# Side-chain swaps in a nanobody against a viral VRR-NUC protein

The target, a putative VRR-NUC domain-containing protein from a viral metagenome: MRGEAVNEAEFTTLVIEMAKTFGWLVHHQRPGRMADGRWRSSIQGHKGFPDLVLVHPQKYKLYFVELKSETGKLSTEQEYWRDAICVSLPYRWAIWRPSDLDEIEEVLRNG

The starting binder, a nanobody: QVQLQESGGGLVQAGGSLRLSCAASGNISVRSDMGWYRQAPGKEREFVAAIYRAGSTDYADSVKGRFTISRDNAKNTVYLQMNSLKPEDTAVYYCASLVSRYWGQGTQVTVSS

Backbone model:
């Protein structure tokens, strides 16, 4: 019986491993060390893109997923991405928190 | 099997109000992140409102100040209070889990001028 809260790094790892186990392709952009020595995401374009893109090639499903702590909020940039994605693909944007792990497993297992 | 059931839609005059309800059952807890979407005739579905686990809320710009999302955890129900309705709010409204992406069959809201 799990009695401890899962920290954000452990949560991210669990989600990625579950997704791979159930056959999803996973994209997760991590911060990298820049030439000036600072840590930041190397992106071209708008800030706030979802943390994961999940694609199941056999079930023909795609999800854009924000990973948040139990109390984390969307930034203004993340809200813009949510709204823009939802106009085109209203059922393909999700937000996942550690307390959702059982429901997340069901989503990943069943597509 | 239906895990989200919307109700409360109908015909209303512009300027009027409606309250939509979304009863959740099965594995869906409304304590998690929940949202409302809508689809107007000839348009794609769009985000309307969300209520998050910690209680914060988000709204589409087109409904800010007019719509209020809330929930009753004991009844496992999410609400959308819609005030100052406009003909442009005419749509089928869908309740959704932002975690599992389950949703209901929708409820029709028609706002006459």
């Amino acid at each position: 019986m799990r009695g401890e809260a899962v920290n954000e790094a452990e949560f991210t790892t669990l989600v990625i491993e579950m997704a791979k186990t159930f056959g999803w392709l996973v994209h997760h952009q991590r911060p990298g060390r820049m030439a000036d020595g600072r840590w930041r995401s190397s992106i071209q374009g708008h800030k706030g893109f979802p943390d994961l893109v999940l694609v199941h090639p056999q079930k023909y499903k795609l999800y854009f997923v924000e990973l948040k702590s139990e109390t984390g909020k969307l930034s203004t940039e993340q809200e813009y991405w949510r709204d823009a994605i939802c106009v085109s693909l209203p059922y393909r944007w999700a937000i996942w928190r550690p307390s959702d792990l059982d429901e997340i497993e069901e989503v990943l297992r069943n597509g | 099997q239906v895990q989200l059931q919307e109700s409360g839609g109908g015909l209303v005059q512009a300027g009027g109000s409606l309250r939509l309800s979304c009863a959740a059952s099965g594995n869906i807890s409304v304590r998690s992140d929940m949202g409302w979407y809508r689809q107007a005739p000839g348009k794609e579905r769009e985000f309307v409102a969300a209520i998050y686990r910690a209680g914060s809320t988000d709204y589409a710009d087109s409904v800010k100040g007019r719509f209020t999302i809330s929930r009753d955890n004991a009844k496992n129900t999410v609400y959308l209070q819609m005030n100052s309705l406009k003909p442009e709010d005419t749509a089928v409204y869908y309740c959704a889990s932002l975690v599992s992406r389950y949703w209901g069959q929708g409820t029709q809201v028609t706002v006459s001028s």

The site centres on target residues W93 to W96, a strand flanked by helices (R82, D83, E103, V107) and loops (Y91, R97, D100). Numbering is sequential along each chain, with no antibody scheme. Swaps always refer to the binder, and each mutant is compared with the running best, initially the starting nanobody. All structures and binding effects here are computed, not measured, and may be mistaken.

1. What does D33E + S97R do? Binder D33 in CDR1 rests on target I95 and forms a salt bridge with target R97, while binder S97 in CDR3 hydrogen-bonds to target E103. Predicted affinity falls sharply. The mutant has no reliable placement; both side chains grow, so crowding is one possibility.

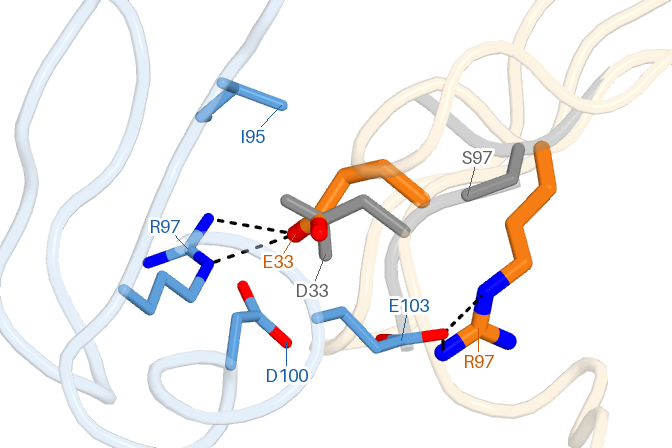
D33E + S97R near target I95, R97, D100 and E103, with old side chains gray, new ones orange and target residues blue. Throughout, dashed lines are the polar contacts of just the one model drawn; the discussion ignores those that don't recur across predictions.

2. How does R53I fare? This CDR2 arginine salt-bridges target E70 and D100, hydrogen-bonds to target S99 and lies against the like-charged target R97. The mutant is a much poorer predicted binder. Its position is uncertain, but a branched hydrocarbon probably suits this polar patch badly.

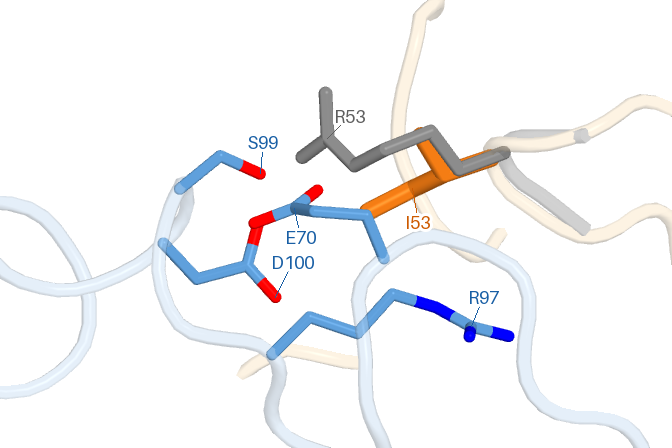
R53I, laid onto the earlier design's pose, near target E70, R97, S99 and D100.

3. What follows from S100N? The CDR3 serine touches target E103 and hydrogen-bonds to it. Predicted affinity is lower. Asparagine can also hydrogen-bond, but without a dependable model of the complex the cause stays open.

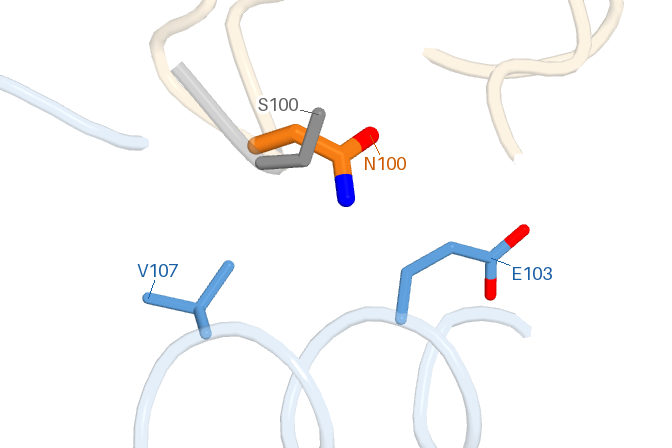
S100N beside target E103 and V107.

4. And L98V + S100F? Binder L98 in CDR3 pairs its backbone with target I95, and binder S100 bonds to target E103. The combination is computed to be very unfavorable. No convincing arrangement emerges, and either swap could be responsible.

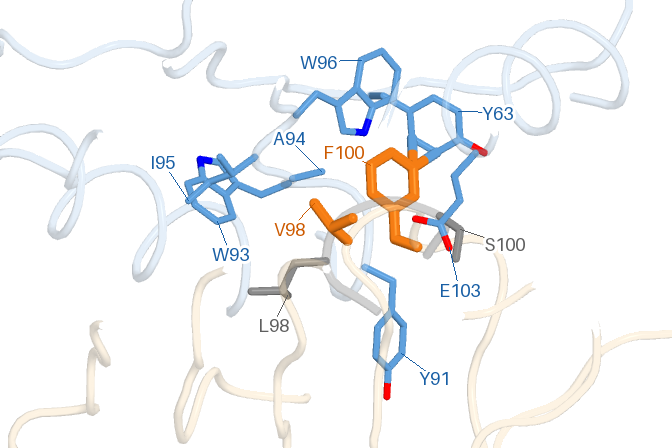
L98V + S100F near target W93, I95, W96 and E103.

5. What comes of N27Y + L98W? Binder N27 in CDR1 only grazes target E103 and E106, while binder L98 has its backbone bond to target I95. Predicted affinity rises, and this mutant becomes the running best. The tryptophan keeps that bond and covers target R82, W93 and I95; the tyrosine lies against target E103, E106 and V107. Elsewhere, hydrogen bonds form to target D83, D100 and E103, while binder R45 leaves target Y91 and binder R53 loses target E70. The rings probably help by burying more surface, though their shares cannot be separated.

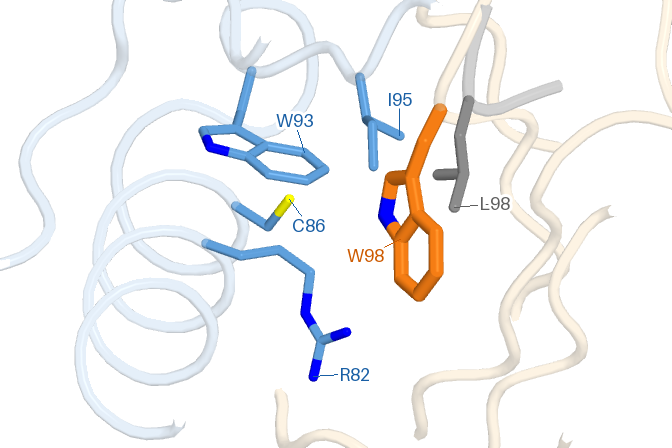
L98W among target R82, C86, W93 and I95.

6. How about D58E + S100G? Binder D58 in CDR2 sits near the like-charged target E79, and binder S100 now just brushes target E103 and V107. Predicted affinity is far lower. The glutamate gains a salt bridge to target R82 but presses against target E79, and glycine offers almost no contact. Binder S32 also loses its bond to target D100. Charge repulsion or a looser CDR3 could be the cause.

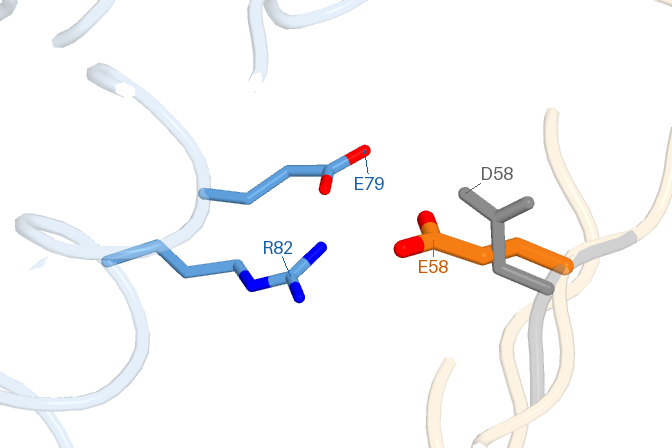
D58E beside target E79 and R82.

7. What happens with Y27N + W98Y? Binder Y27 lies along target E103, E106 and V107, and binder W98 covers target R82, W93 and I95. By the model, the mutant is less likely to bind. The new tyrosine keeps tryptophan's partners, and the asparagine hydrogen-bonds to target E106. Some CDR2 contacts appear, but the hydrogen bonds gained in mutant 5 vanish. The smaller ring may fill its space less well, although neither swap is isolated.

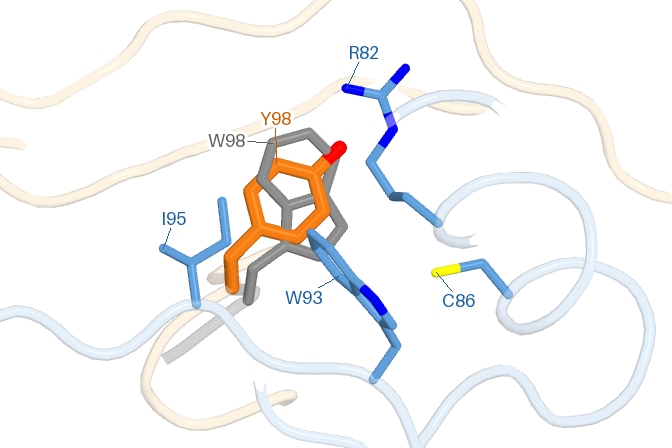
W98Y among target R82, C86, W93 and I95.

8. What is the effect of R101P? This CDR3 arginine leans on target Y63 and Y91, hydrogen-bonds to target Y63 and the G111 backbone, and sits near the positive target R92. The swap is computed to be favorable and joins the running best. Proline nestles against target Y63, Y91, W93 and A94. Nonpolar contact, a stiffer loop and relief from repulsion plausibly outweigh the lost bonds.

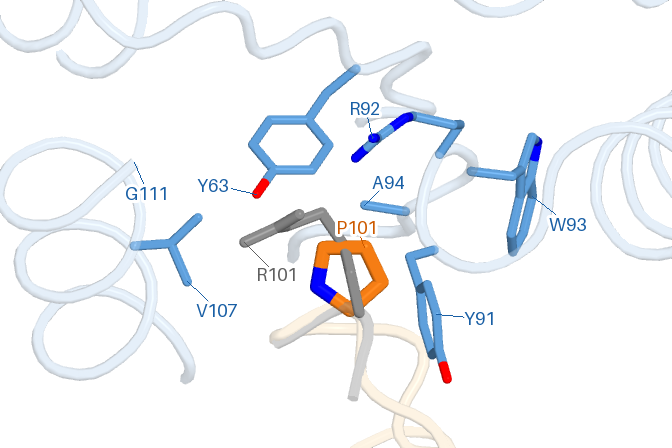
R101P near target Y63, Y91, R92, W93 and A94.

9. Where does W98M + V99Y lead? Binder W98 contacts target R82, W93 and I95. Binder V99 touches target W96, D100 and E103, with a backbone bond to that W96. Predicted affinity drops steeply. The model cannot place this mutant with confidence; losing one ring or fitting in another may disturb the pairing with the target strand.

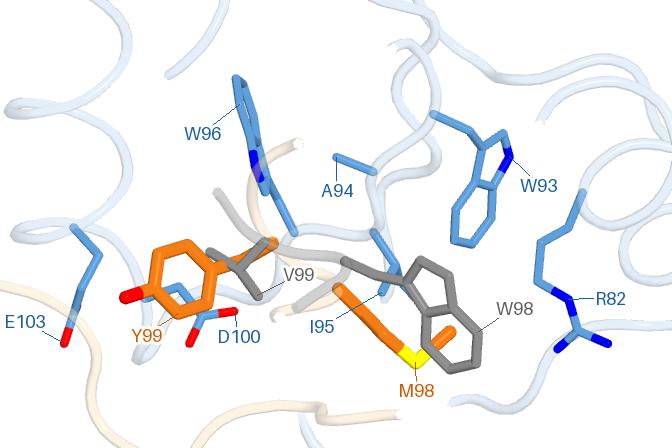
W98M + V99Y near target R82, W93, I95, W96 and E103.

10. What does Y27F change? The tyrosine rests on target E103, E106 and V107. Predicted affinity is about the same, and the running best keeps tyrosine. Phenylalanine touches the same residues, suggesting that the hydroxyl adds little.

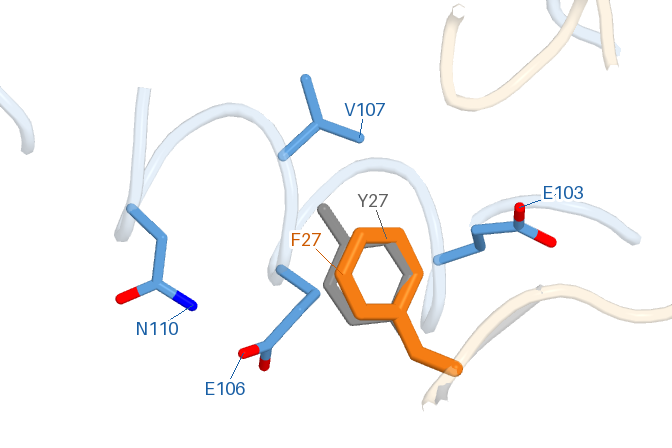
Y27F beside target E103, E106 and V107.

11. How does D33L + P101I turn out? Binder D33 touches target I95 and pairs with target R97; binder P101 sits against target Y63, Y91, W93 and A94. The model rates the mutant far less likely to bind and finds no trustworthy pose. Leucine cannot form the salt bridge and isoleucine lacks proline's rigidity, so either could matter.

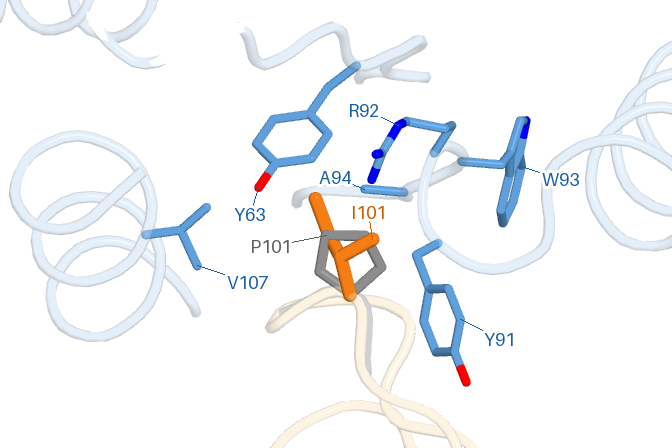
P101I near target Y63, Y91, W93 and A94.

12. What about S29K + S100I? Binder S29 in CDR1 scarcely reaches target E103, and binder S100 only skims target Y63 and V107. Predicted affinity is higher, so both swaps enter the running best. Isoleucine settles against target E103 and V107, while lysine stays marginal and binder Y27 slips off target E103. The added nonpolar contact is a likely reason, though lysine's charge near an acidic helix may contribute.

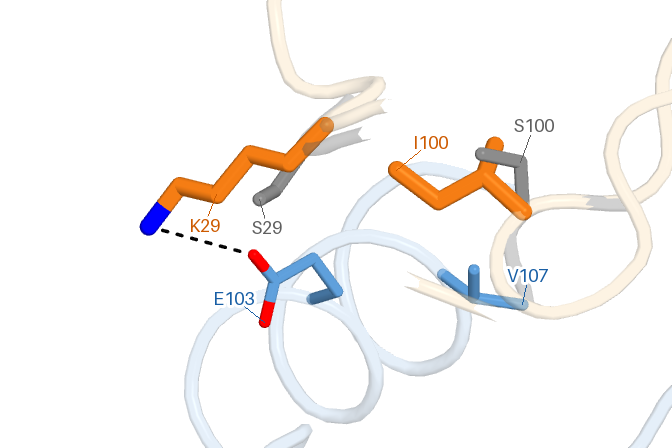
S29K + S100I beside target E103 and V107.

13. What does A50F + Y52I bring? In CDR2, binder A50 hardly touches target R82, while binder Y52 hydrogen-bonds to it. The pair is computed to be strongly unfavorable. Phenylalanine gains no real contact, and isoleucine meets target T71 and R97 without the hydrogen bond. Binder F47 loses target D83 and binder R53 its bond to target S99, suggesting a wider disturbance.

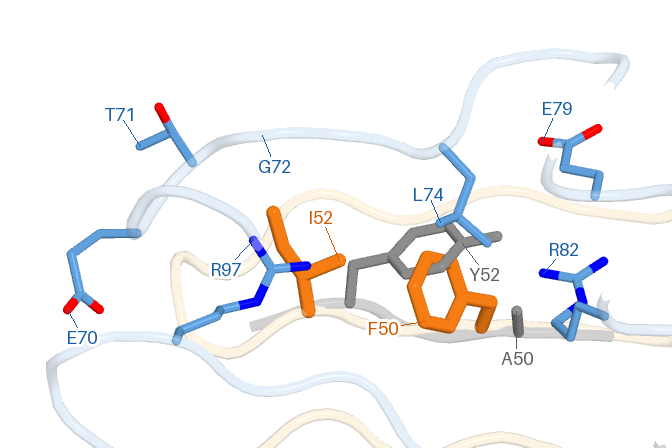
A50F + Y52I near target T71, R82 and R97.

14. And D33M + P101Q? Binder D33 still salt-bridges target R97, and binder P101 contacts target Y63, Y91 and A94. This is a far poorer predicted binder, with no settled position on the target. As in mutant 11, the charge pair and the proline go together, so their effects remain entangled.

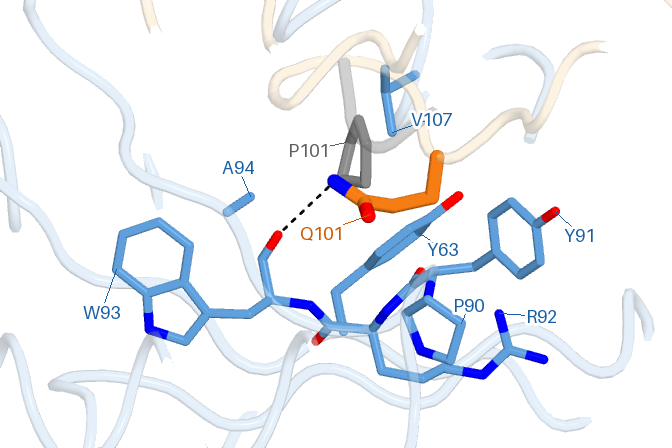
P101Q near target Y63, Y91, W93 and A94.

15. What results from Y102K? This CDR3 tyrosine makes only glancing contact with target Y91. Predicted affinity holds roughly steady, and the running best stands. Lysine is equally peripheral, which probably explains the tolerance.

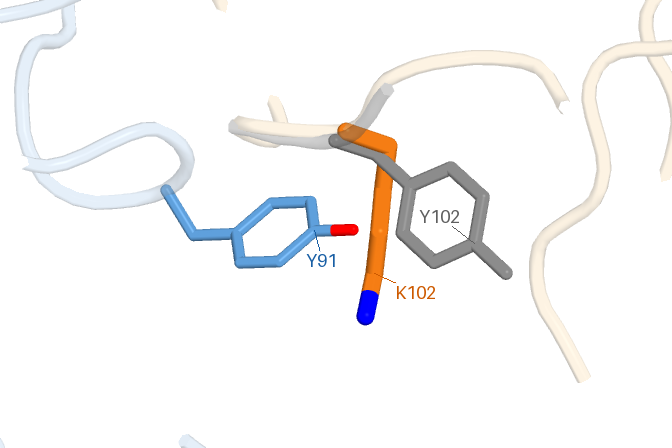
Y102K beside target Y91.

16. How does Y27H + P101Y compare? Binder Y27 rests on target E106, and binder P101 on target Y63, Y91 and A94. Predicted affinity falls a long way. Histidine keeps its contact, but the new tyrosine moves to target C86 and W93, forming a backbone bond with the latter. Hydrogen bonds to target D83 and D100 disappear. The large ring may not fit proline's niche, though it is not tested alone.

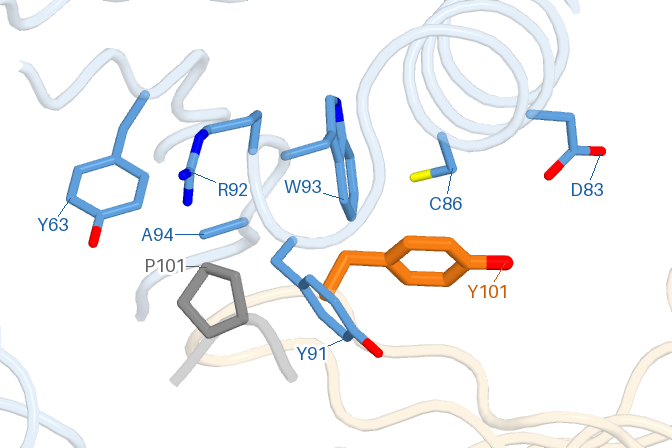
P101Y near target Y63, C86, Y91 and W93.

17. What does Y27N + R53S do? Binder Y27 touches target E106; binder R53 lies against target R97, hydrogen-bonds to target S99 and salt-bridges target D100. Predicted affinity barely moves, and neither swap is kept. Asparagine hydrogen-bonds to target E106 and serine to target R97. Set beside R53I in an earlier background, this suggests that polarity at 53 matters more than positive charge.

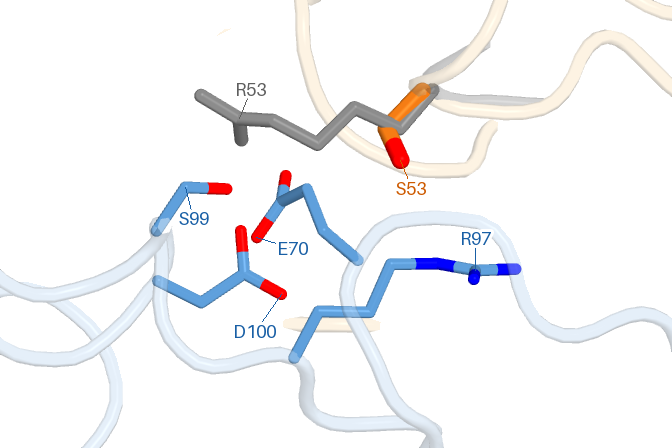
R53S near target E70, R97, S99 and D100.

The best design overall is mutant 12, carrying N27Y + S29K + L98W + S100I + R101P. It is a far better predicted binder than the start, with a confidently modelled interface.

Its sequence: QVQLQESGGGLVQAGGSLRLSCAASGYIKVRSDMGWYRQAPGKEREFVAAIYRAGSTDYADSVKGRFTISRDNAKNTVYLQMNSLKPEDTAVYYCASWVIPYWGQGTQVTVSS

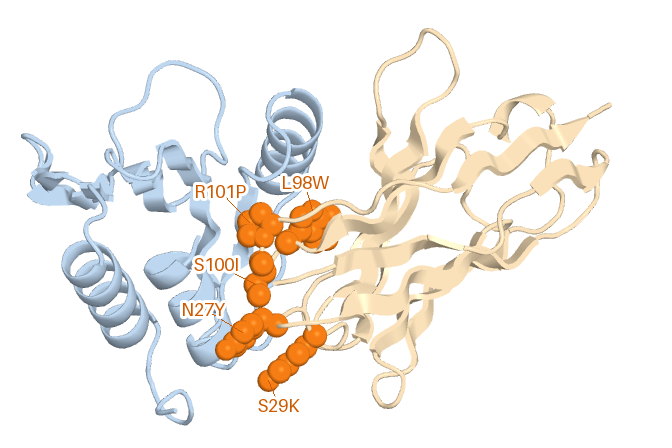
The whole final complex, with the target pale blue, the binder pale orange and side chains that differ from the start as orange spheres.

What does this target want? The predictions favor a CDR3 whose backbone pairs with target I95 and W96, with a large aromatic at binder 98 over target R82 and W93, and valine retained at 99. They favor a branched nonpolar residue at 100 against target V107, and proline at 101 among target Y63, Y91 and A94. Only the proline's benefit is shown by a single swap.

Around that core, the predictions favor keeping binder D33 opposite target R97, binder Y52 bonded to target R82 and a polar residue at 53, while framework residues Y37, F47 and W103 cover the target from R82 to Y91. Binder positions 27 and 102 appear tolerant. Avoid isoleucine at 53 and asparagine at 100. On the less direct evidence of paired swaps, be wary of replacing D33 or P101, shrinking W98, putting bulky rings at 50, 99 or 100, or extending an acid toward target E79.